# Shaping an antibody interface against a bacterial DUF4258 protein

The target, a bacterial DUF4258 domain-containing protein: MGQLFETIRQLVASERYVVGLHAVERLQERGIMEWQAVAGLEDGQLIEERPSAEPNPVVEGLELLPDGTPIKAVWAHLTRTGAAKPVTVHFFDRR

The starting binder, an antibody Fv: VH: EVQLVQSGAEVKKPGSSVKVSCKASGGSFSSRALSWVRQAPGQGLEWMGGILALFDMINYAQKFQGRVTITADESTSTAYMELSSLRSEDTAVYYCARGGRGEGGKANDSWGQGTLVTVSS VL: NFMLTQPHSVSESPGKTVTISCTRSSGNIGKSYVYWYQQRPGSAPTTVIYRNNNRPSGVPDRFSGSIDSSSNSASLTISGLKTEDEADYYCQSFDVKLRSVVFGGGTKLTVL

Backbone model:
Amino acid sequence: MGQLFETIRQLVASERYVVGLHAVERLQERGIMEWQAVAGLEDGQLIEERPSAEPNPVVEGLELLPDGTPIKAVWAHLTRTGAAKPVTVHFFDRR
Amino acid sequence: EVQLVQSGAEVKKPGSSVKVSCKASGGSFSSRALSWVRQAPGQGLEWMGGILALFDMINYAQKFQGRVTITADESTSTAYMELSSLRSEDTAVYYCARGGRGEGGKANDSWGQGTLVTVSS
Amino acid sequence: NFMLTQPHSVSESPGKTVTISCTRSSGNIGKSYVYWYQQRPGSAPTTVIYRNNNRPSGVPDRFSGSIDSSSNSASLTISGLKTEDEADYYCQSFDVKLRSVVFGGGTKLTVL
Repeated sequence: MGQLFETIRQLVASERYVVGLHAVERLQERGIMEWQAVAGLEDGQLIEERPSAEPNPVVEGLELLPDGTPIKAVWAHLTRTGAAKPVTVHFFDRR
Repeated sequence: EVQLVQSGAEVKKPGSSVKVSCKASGGSFSSRALSWVRQAPGQGLEWMGGILALFDMINYAQKFQGRVTITADESTSTAYMELSSLRSEDTAVYYCARGGRGEGGKANDSWGQGTLVTVSS
Repeated sequence: NFMLTQPHSVSESPGKTVTISCTRSSGNIGKSYVYWYQQRPGSAPTTVIYRNNNRPSGVPDRFSGSIDSSSNSASLTISGLKTEDEADYYCQSFDVKLRSVVFGGGTKLTVL
């Protein structure tokens, strides 16, 4: 498990995260509630870390919705404020 | 519409194994959860296990752990369920079922037609 | 895994309303999705409710689903009962911790 991914999971578990308007819109477009994306990170699996990403380090994780549906969630570590932030979510499409 | 077509009925002796196939037509196969569910005569639905092939995620119901093996072949869009050490109480209809995403007001899930497996001496 | 408990059978007259309950034994039903399936004899199940309260295309609006967090239960309600509604009904939920599916025991609906 990557160190950035563990850091983000710990921040979210301690309720140190923020959800911006853009992420809310992306979740709503997909019929996903904020708490589902947040809760899904607890048992999530790392797909990729991009610790050198600008403006903030990001990870891509596999999360399961409450019915077992897989989504890809992109989370940022807001290093200046010490919080995690969900950036976007995607379903795994047919292609 | 996506369809799931299962292999034909089988008659087996106690102690043997059975392998049921489930072929999906159309669409992505490995990115959707696929479950195996059985139903003994006059009984309810019983989940046996499921696979999310894209991530090699396979989960089995505790009751079947050690006796069931679920695999998938993405090149043929086919899932398999193998149940070993068969007993008479394993006589059931075995279904595969594909999970949907619920997009666009549709469940987008589907069930196979079922495969009767009869275990008798 | 938690269990989902349904009544074994329910019956009601055509034109009336029936409610089928699905009670979860542990954990919070509000943090999961509940699906409802209809199964006629000799047929595979079909979905009548997905994600608690949504109807697939083609399912009449007299079918509805709801969640009651205080009793930790889900309900399938069928109004304006028709004889073709006579079937077995199953609730189903997902156990996120064990990544497994749980079915209720099933309810036989008889339309008298």

Binder residues carry the label VH or VL, and numbering is sequential along each chain rather than following an antibody scheme. All structures are computed, and each effect reflects a prediction model's assessment of the interface, not a measurement.

The site centres on target residues L62 to P70, where two strands are joined by a turn containing P66 and the acidic D67. VL surrounds this turn and also reaches target helix residues W35, Q36, E42 and D43. VH covers the hydrophobic target residues L62 and P70, along with a target loop bearing F91, F92 and D93. Each variant is made from the running best, which is initially the starting design.

## The central turn and the CDR-H1 edge

The first variant is VL F94→R, in CDR-L3, where the phenylalanine lies against target P66, D67 and G68. Versus the running best, it is predicted to bind worse. The arginine hydrogen-bonds to the target D67 backbone but leaves P66, and VL R51 loses its salt bridge to D67. A second positive charge may disturb that existing pair, so a nearby acid does not guarantee a benefit from arginine.

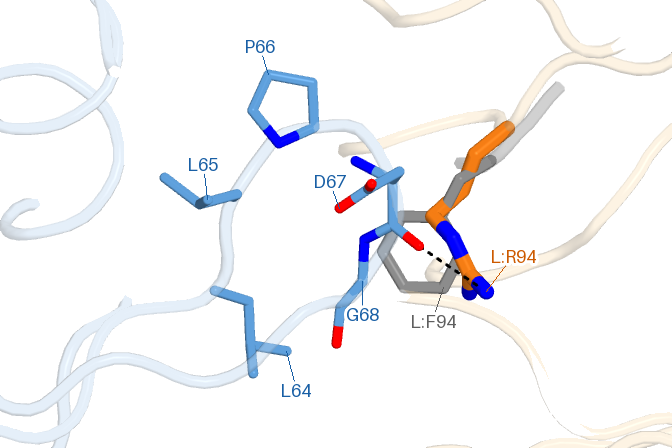
VL F94→R beside target P66, D67 and G68, with the old side chain gray, the new one orange and target residues blue. These views use one predicted model apiece and draw its polar contacts as dashes; a bond that most other predictions lack is treated as absent in the text.

VH S28→T alters a CDR-H1 serine that only grazes target D93, R94 and R95. The predicted outcome for engagement of the target is essentially no change. Threonine rests against target D93 and hydrogen-bonds to it, but a bond at the rim probably gains little over bonding to water. Serine stays.

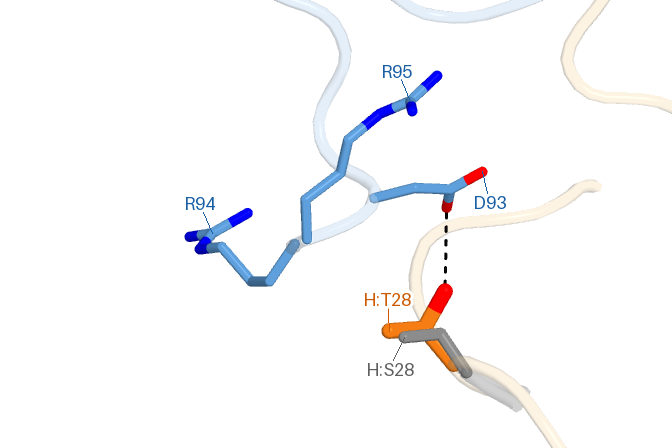
VH S28→T near target D93, R94 and R95.

VH R32→Y replaces an arginine with no consistent target contact. With this change, the binder is expected to bind more strongly, and the variant becomes the running best. The tyrosine has no consistent contact in this model either, so direct contacts do not explain the gain. An effect on the shape or charge of CDR-H1 is possible.

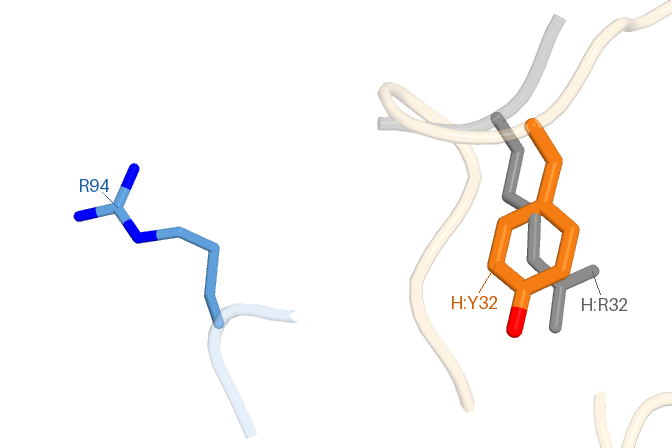
VH R32→Y, shown with target R94.

Next door, VH S31→K changes a serine that touches target F92 and hydrogen-bonds to its backbone. Where this change is made, predicted affinity is preserved. Lysine keeps the contact without the hydrogen bond, and VH R101 also loses its bond to that backbone. Gains elsewhere, including VH Y32 against target D93, may compensate. The change is not retained.

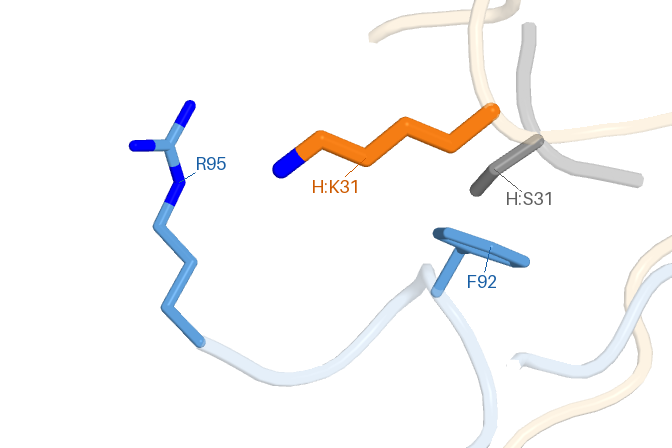
VH S31→K with target F92 and R95.

## Around the turn and its flanking strands

VL S32→P changes a CDR-L1 serine in glancing contact with target W35 and P66. Bearing this substitution, the binder is predicted to bind less strongly. Proline only brushes target P66. Although the VH G100 backbone gains a hydrogen bond to target T69, VL R51 loses its own, and VL Y33 no longer rests on target Q36. Proline restricts the backbone and may displace neighbours that do the binding.

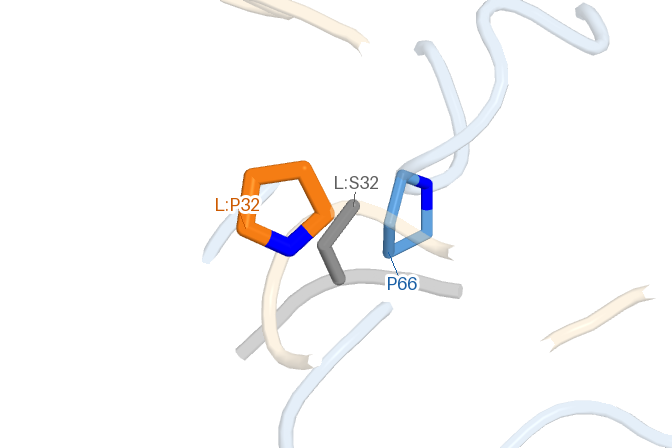
VL S32→P beside target P66.

VL F94→D puts an acid in place of the ring, which in the running best touches target P66 and D67. The variant is computed to bind about equally well and is not carried forward. Aspartate keeps both contacts, while new hydrogen bonds elsewhere, such as VH Y32 to target D93, may offset lost packing by VL Y33 and VL Y35. The ring thus appears dispensable. Unlike arginine at this position, aspartate does not cost the VL R51 salt bridge.

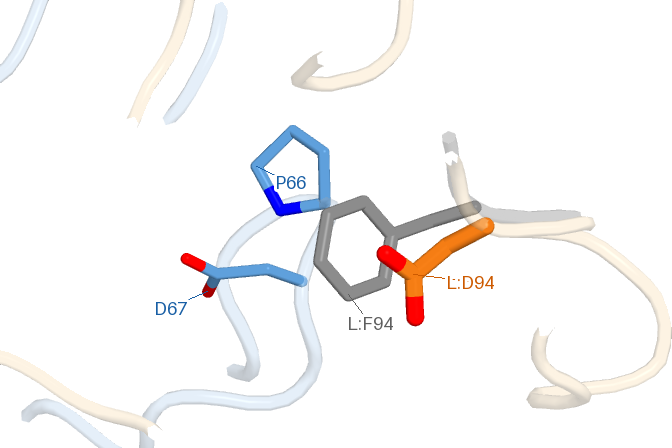
VL F94→D beside target P66 and D67.

In CDR-H2, VH L52→M replaces a leucine that sits on target P70. The modelled outcome is no appreciable change in binding, and leucine stays. Methionine keeps that contact and extends to target L64, while VL K97 forms salt bridges with target E42 and D43. Either hydrophobic side chain seems adequate, and additional contacts need not make a better interface.

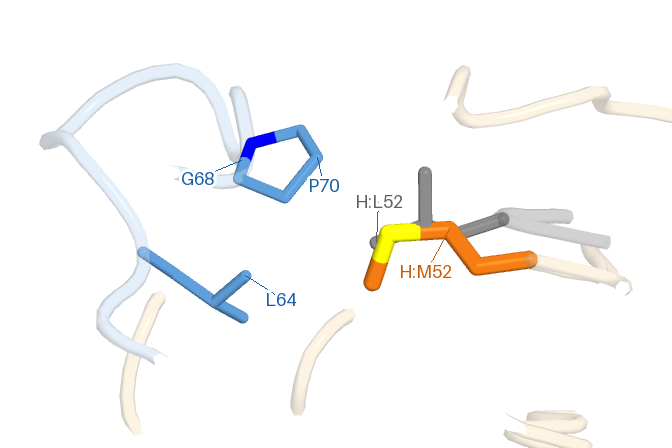
VH L52→M with target L64, G68 and P70.

VH G100→R adds a long, charged side chain to CDR-H3, where glycine scarcely meets target T69. If this change is made, the binder is expected to hold the target less strongly. Arginine engages target T69 no better, and the binding pose moves. VH F55 leaves target P70 and picks up I47, while VH R101 loses its bond to the target F92 backbone. The added bulk, or the loss of glycine's flexibility, probably forces a poorer fit.

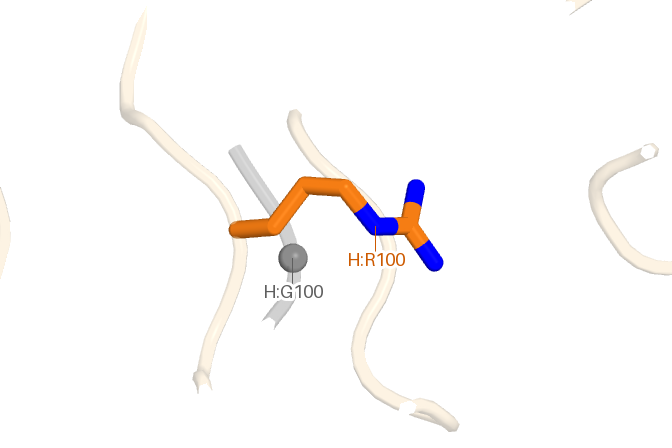
VH G100→R, with no target residue near enough to be drawn.

VL Y33→R replaces a tyrosine that hydrogen-bonds to target Q36 and lies against Q36, P66 and D67. With arginine here, computed affinity holds about level. The new residue covers target L65, P66 and D67, forms a salt bridge with D67 and bonds to the G31 backbone. It seems to trade one set of polar interactions for another while still spanning the turn. Tyrosine stays in the running best.

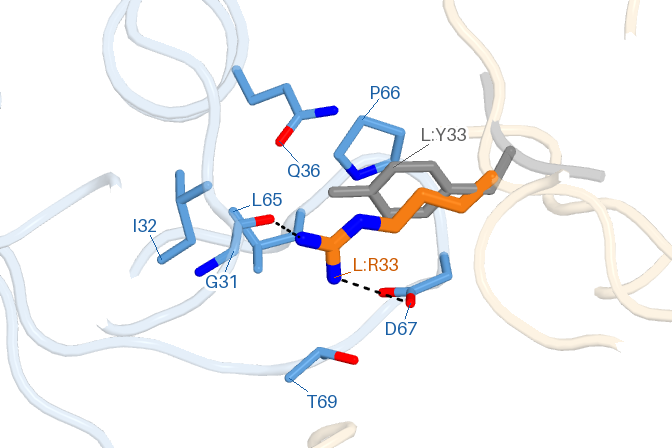
VL Y33→R among target G31, Q36, L65, P66 and D67.

## The VH loops between the turn and the aromatic patch

VH R101→V removes a CDR-H3 arginine that lies on target F91, bonds to the F92 backbone and forms a salt bridge with D93. Bearing valine, the binder is predicted to bind more strongly, and this change joins VH R32→Y in the running best. The arginine's contacts vanish, and the valine backbone hydrogen-bonds to target T69. Target D93 now bonds to VH Y32 and the VH E103 backbone. A compact, β-branched residue plausibly lets the loop settle while its neighbours take over the acid.

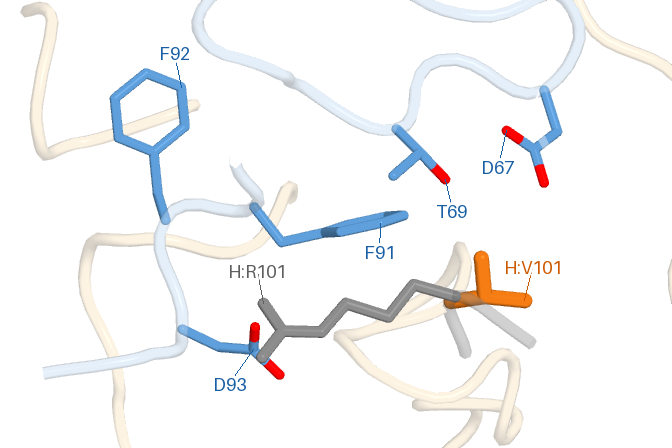
VH R101→V with target T69, F91, F92 and D93.

VH A33→I enlarges a CDR-H1 alanine that makes no lasting contact with the target. Versus the running best, this variant binds better in the prediction and is carried forward. Isoleucine reaches target G68, and VH L52 gains contact with target L62. Glycine leaves its backbone exposed, so the larger hydrophobic residue probably fills a gap above it. VH E103 also loses both its backbone bond and its close approach to target D93, which may ease repulsion between the acids.

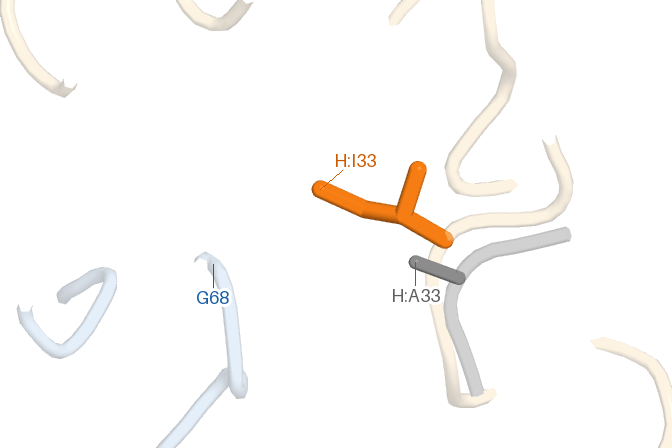
VH A33→I beside target G68.

## The CDR1 and CDR2 contacts of both chains

VL Y33→N shortens the residue that hydrogen-bonds to target Q36 and covers P66 and D67. The predicted outcome for binding is a loss. Of these partners, asparagine touches only D67, and a new bond from VL R51 to the target G31 backbone does not make up the difference. Since arginine is tolerated here, the position seems to need reach across the turn more than an aromatic ring.

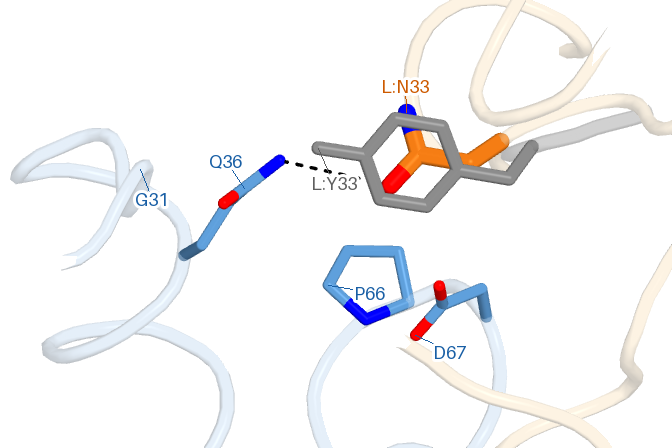
VL Y33→N with target G31, Q36, P66 and D67.

VH S31→K is now tested alongside VH V101 and VH I33, in a design where the serine rests on target F92. With this change, the binder is expected to bind about as strongly as before. Lysine keeps the contact and adds a hydrogen bond to the target F92 backbone, apparently of little net value. Neutral in both backgrounds, the change is left out.

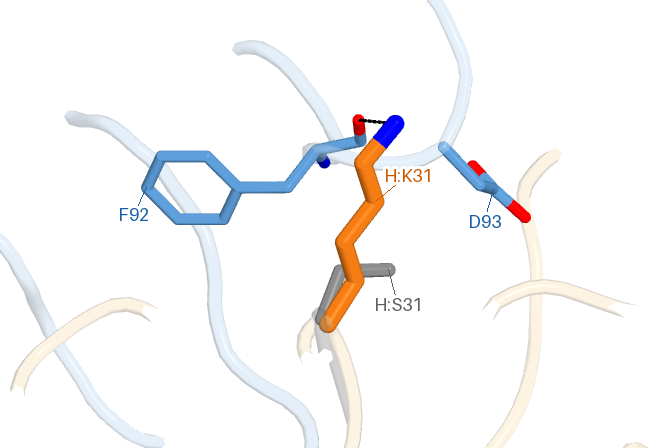
VH S31→K with target F92 and D93.

VH L52→Y introduces a ring where leucine meets target L62 and P70. Where this change is made, modelled affinity is maintained. Tyrosine touches target L64 and P70 and bonds to the G68 backbone, but VH I33 loses its contact with that glycine. The two side chains may compete for the same surface, cancelling any benefit. Leucine is kept.

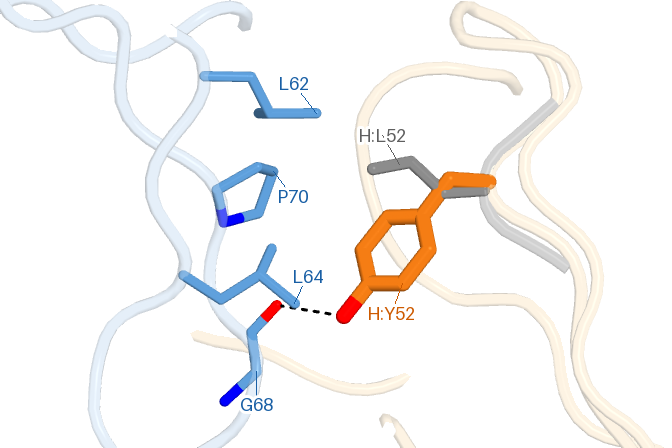
VH L52→Y with target L62, L64, G68 and P70.

VH S31→T adds a methyl group to the serine lying against target F92. Bearing threonine, the binder has much the same predicted strength, and the running best stands. The new residue touches target D93 as well as F92. Serine, lysine and threonine all maintain contact with target F92, which suggests a permissive edge position.

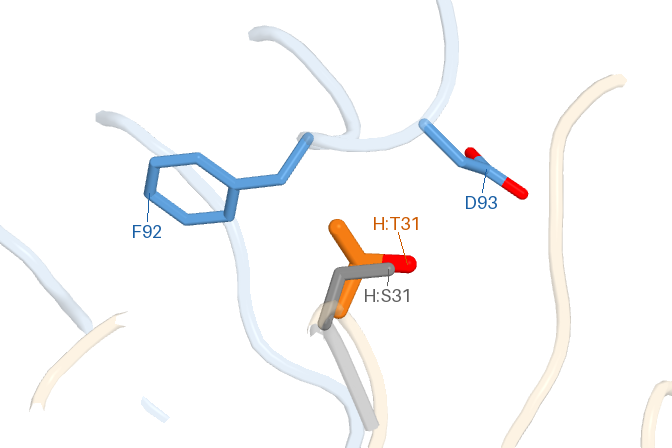
VH S31→T beside target F92 and D93.

## The VL face over the turn and helix

In CDR-L2, VL R51→Y replaces the arginine that forms a salt bridge with target D67. Versus the running best, the variant is predicted to bind far worse. Tyrosine still touches and hydrogen-bonds to target D67, and VH G104 and VH G105 gain backbone bonds to target R30, while VL K31 leaves target W35. The likely cause is lost charge pairing: a neutral hydroxyl is a poor substitute for arginine beside an acid that the binder encloses.

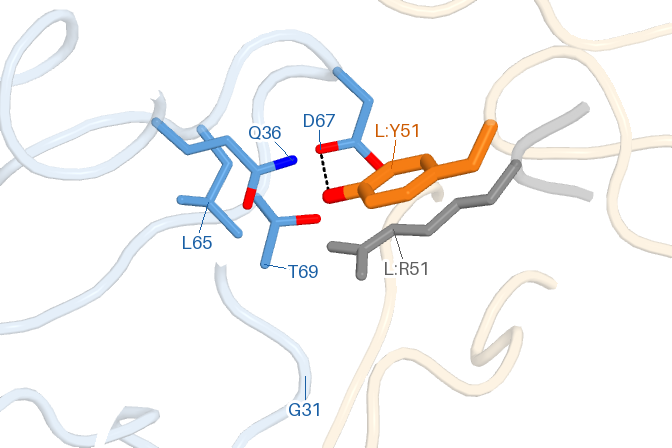
VL R51→Y with target G31, Q36, L65, D67 and T69.

VL K31→Y changes a CDR-L1 lysine that leans on target W35. The computed outcome is no real change in engagement, so lysine remains. Tyrosine lies on the same tryptophan, suggesting that either a ring or the hydrocarbon stem of lysine supplies enough surface, with little role for charge.

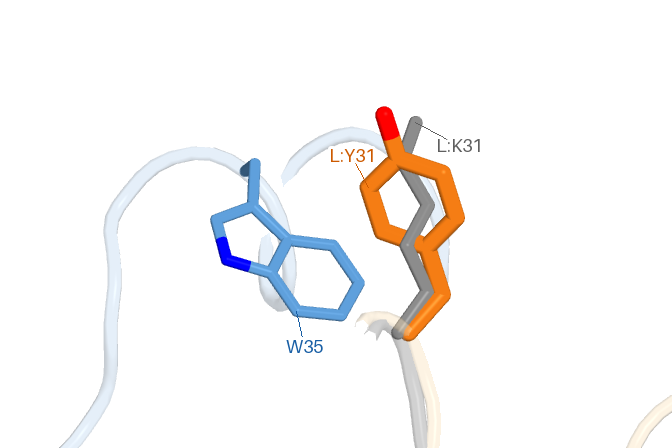
VL K31→Y beside target W35.

VL F94→W enlarges the ring that now touches target L64, P66, D67 and G68. If this change is made, the binder is expected to bind about as strongly. Tryptophan keeps the turn contacts but gives up target L64. VL Y33 gains a backbone hydrogen bond with target P66, while VL V96 loses contact with that proline. The extra bulk seems only to redistribute contacts, and the change is not kept.

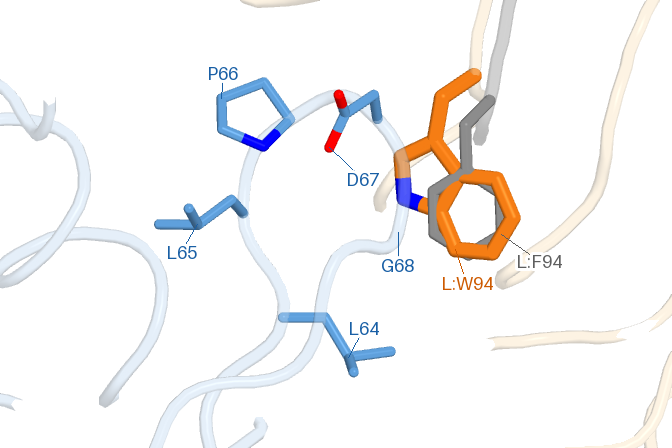
VL F94→W with target L64, L65, P66, D67 and G68.

## The interface as a whole

The best design overall carries VH R32→Y + VH A33→I + VH R101→V, with VL unchanged. It is predicted to bind far better than the start, and its interface is modelled with confidence.

Its sequence: VH: EVQLVQSGAEVKKPGSSVKVSCKASGGSFSSYILSWVRQAPGQGLEWMGGILALFDMINYAQKFQGRVTITADESTSTAYMELSSLRSEDTAVYYCARGGVGEGGKANDSWGQGTLVTVSS VL: NFMLTQPHSVSESPGKTVTISCTRSSGNIGKSYVYWYQQRPGSAPTTVIYRNNNRPSGVPDRFSGSIDSSSNSASLTISGLKTEDEADYYCQSFDVKLRSVVFGGGTKLTVL

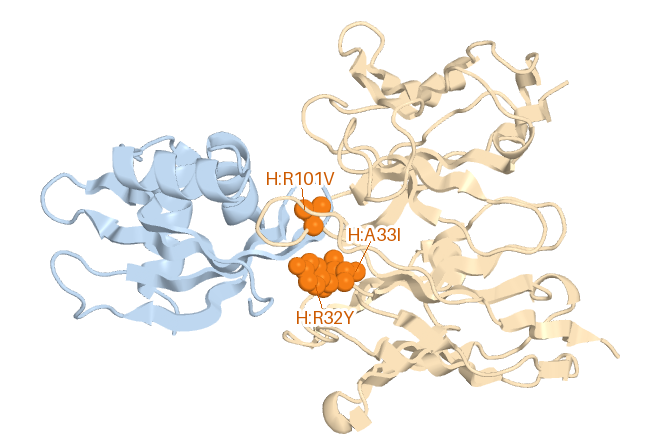
The whole final complex, with the target pale blue, the binder pale orange and the side chains that differ from the start as orange spheres.

The predictions favor a binder that encloses the target's P66–G68 turn and supplies D67 with a positive partner. Arginine at VL 51 fills that role, supported by a hydrogen bond from VL Y35. VL 33 needs a long side chain, tyrosine or arginine, that also reaches target P66. VL K97 pairs with target E42 and D43, and VL R99 touches target D43 and L64, although no variant tests either position.

On VH, the predictions favor isoleucine at 33 over target G68, compact valine at 101 beside target T69, and tyrosine at 32, which bonds to target D93 in the final model. VH L52, VH L54 and VH F55 together provide hydrophobic cover for target I47, L62, P70 and F92, with methionine or tyrosine also acceptable at VH 52. VH 28, VH 31 and VL 31 tolerate the changes tried without benefit, as VL 94 tolerates aspartate and tryptophan.

The predictions argue most strongly against replacing the charge of VL R51 with a neutral residue such as tyrosine. They also disfavor a short side chain at VL 33, proline at VL 32, and arginine at either VL 94 or VH 100.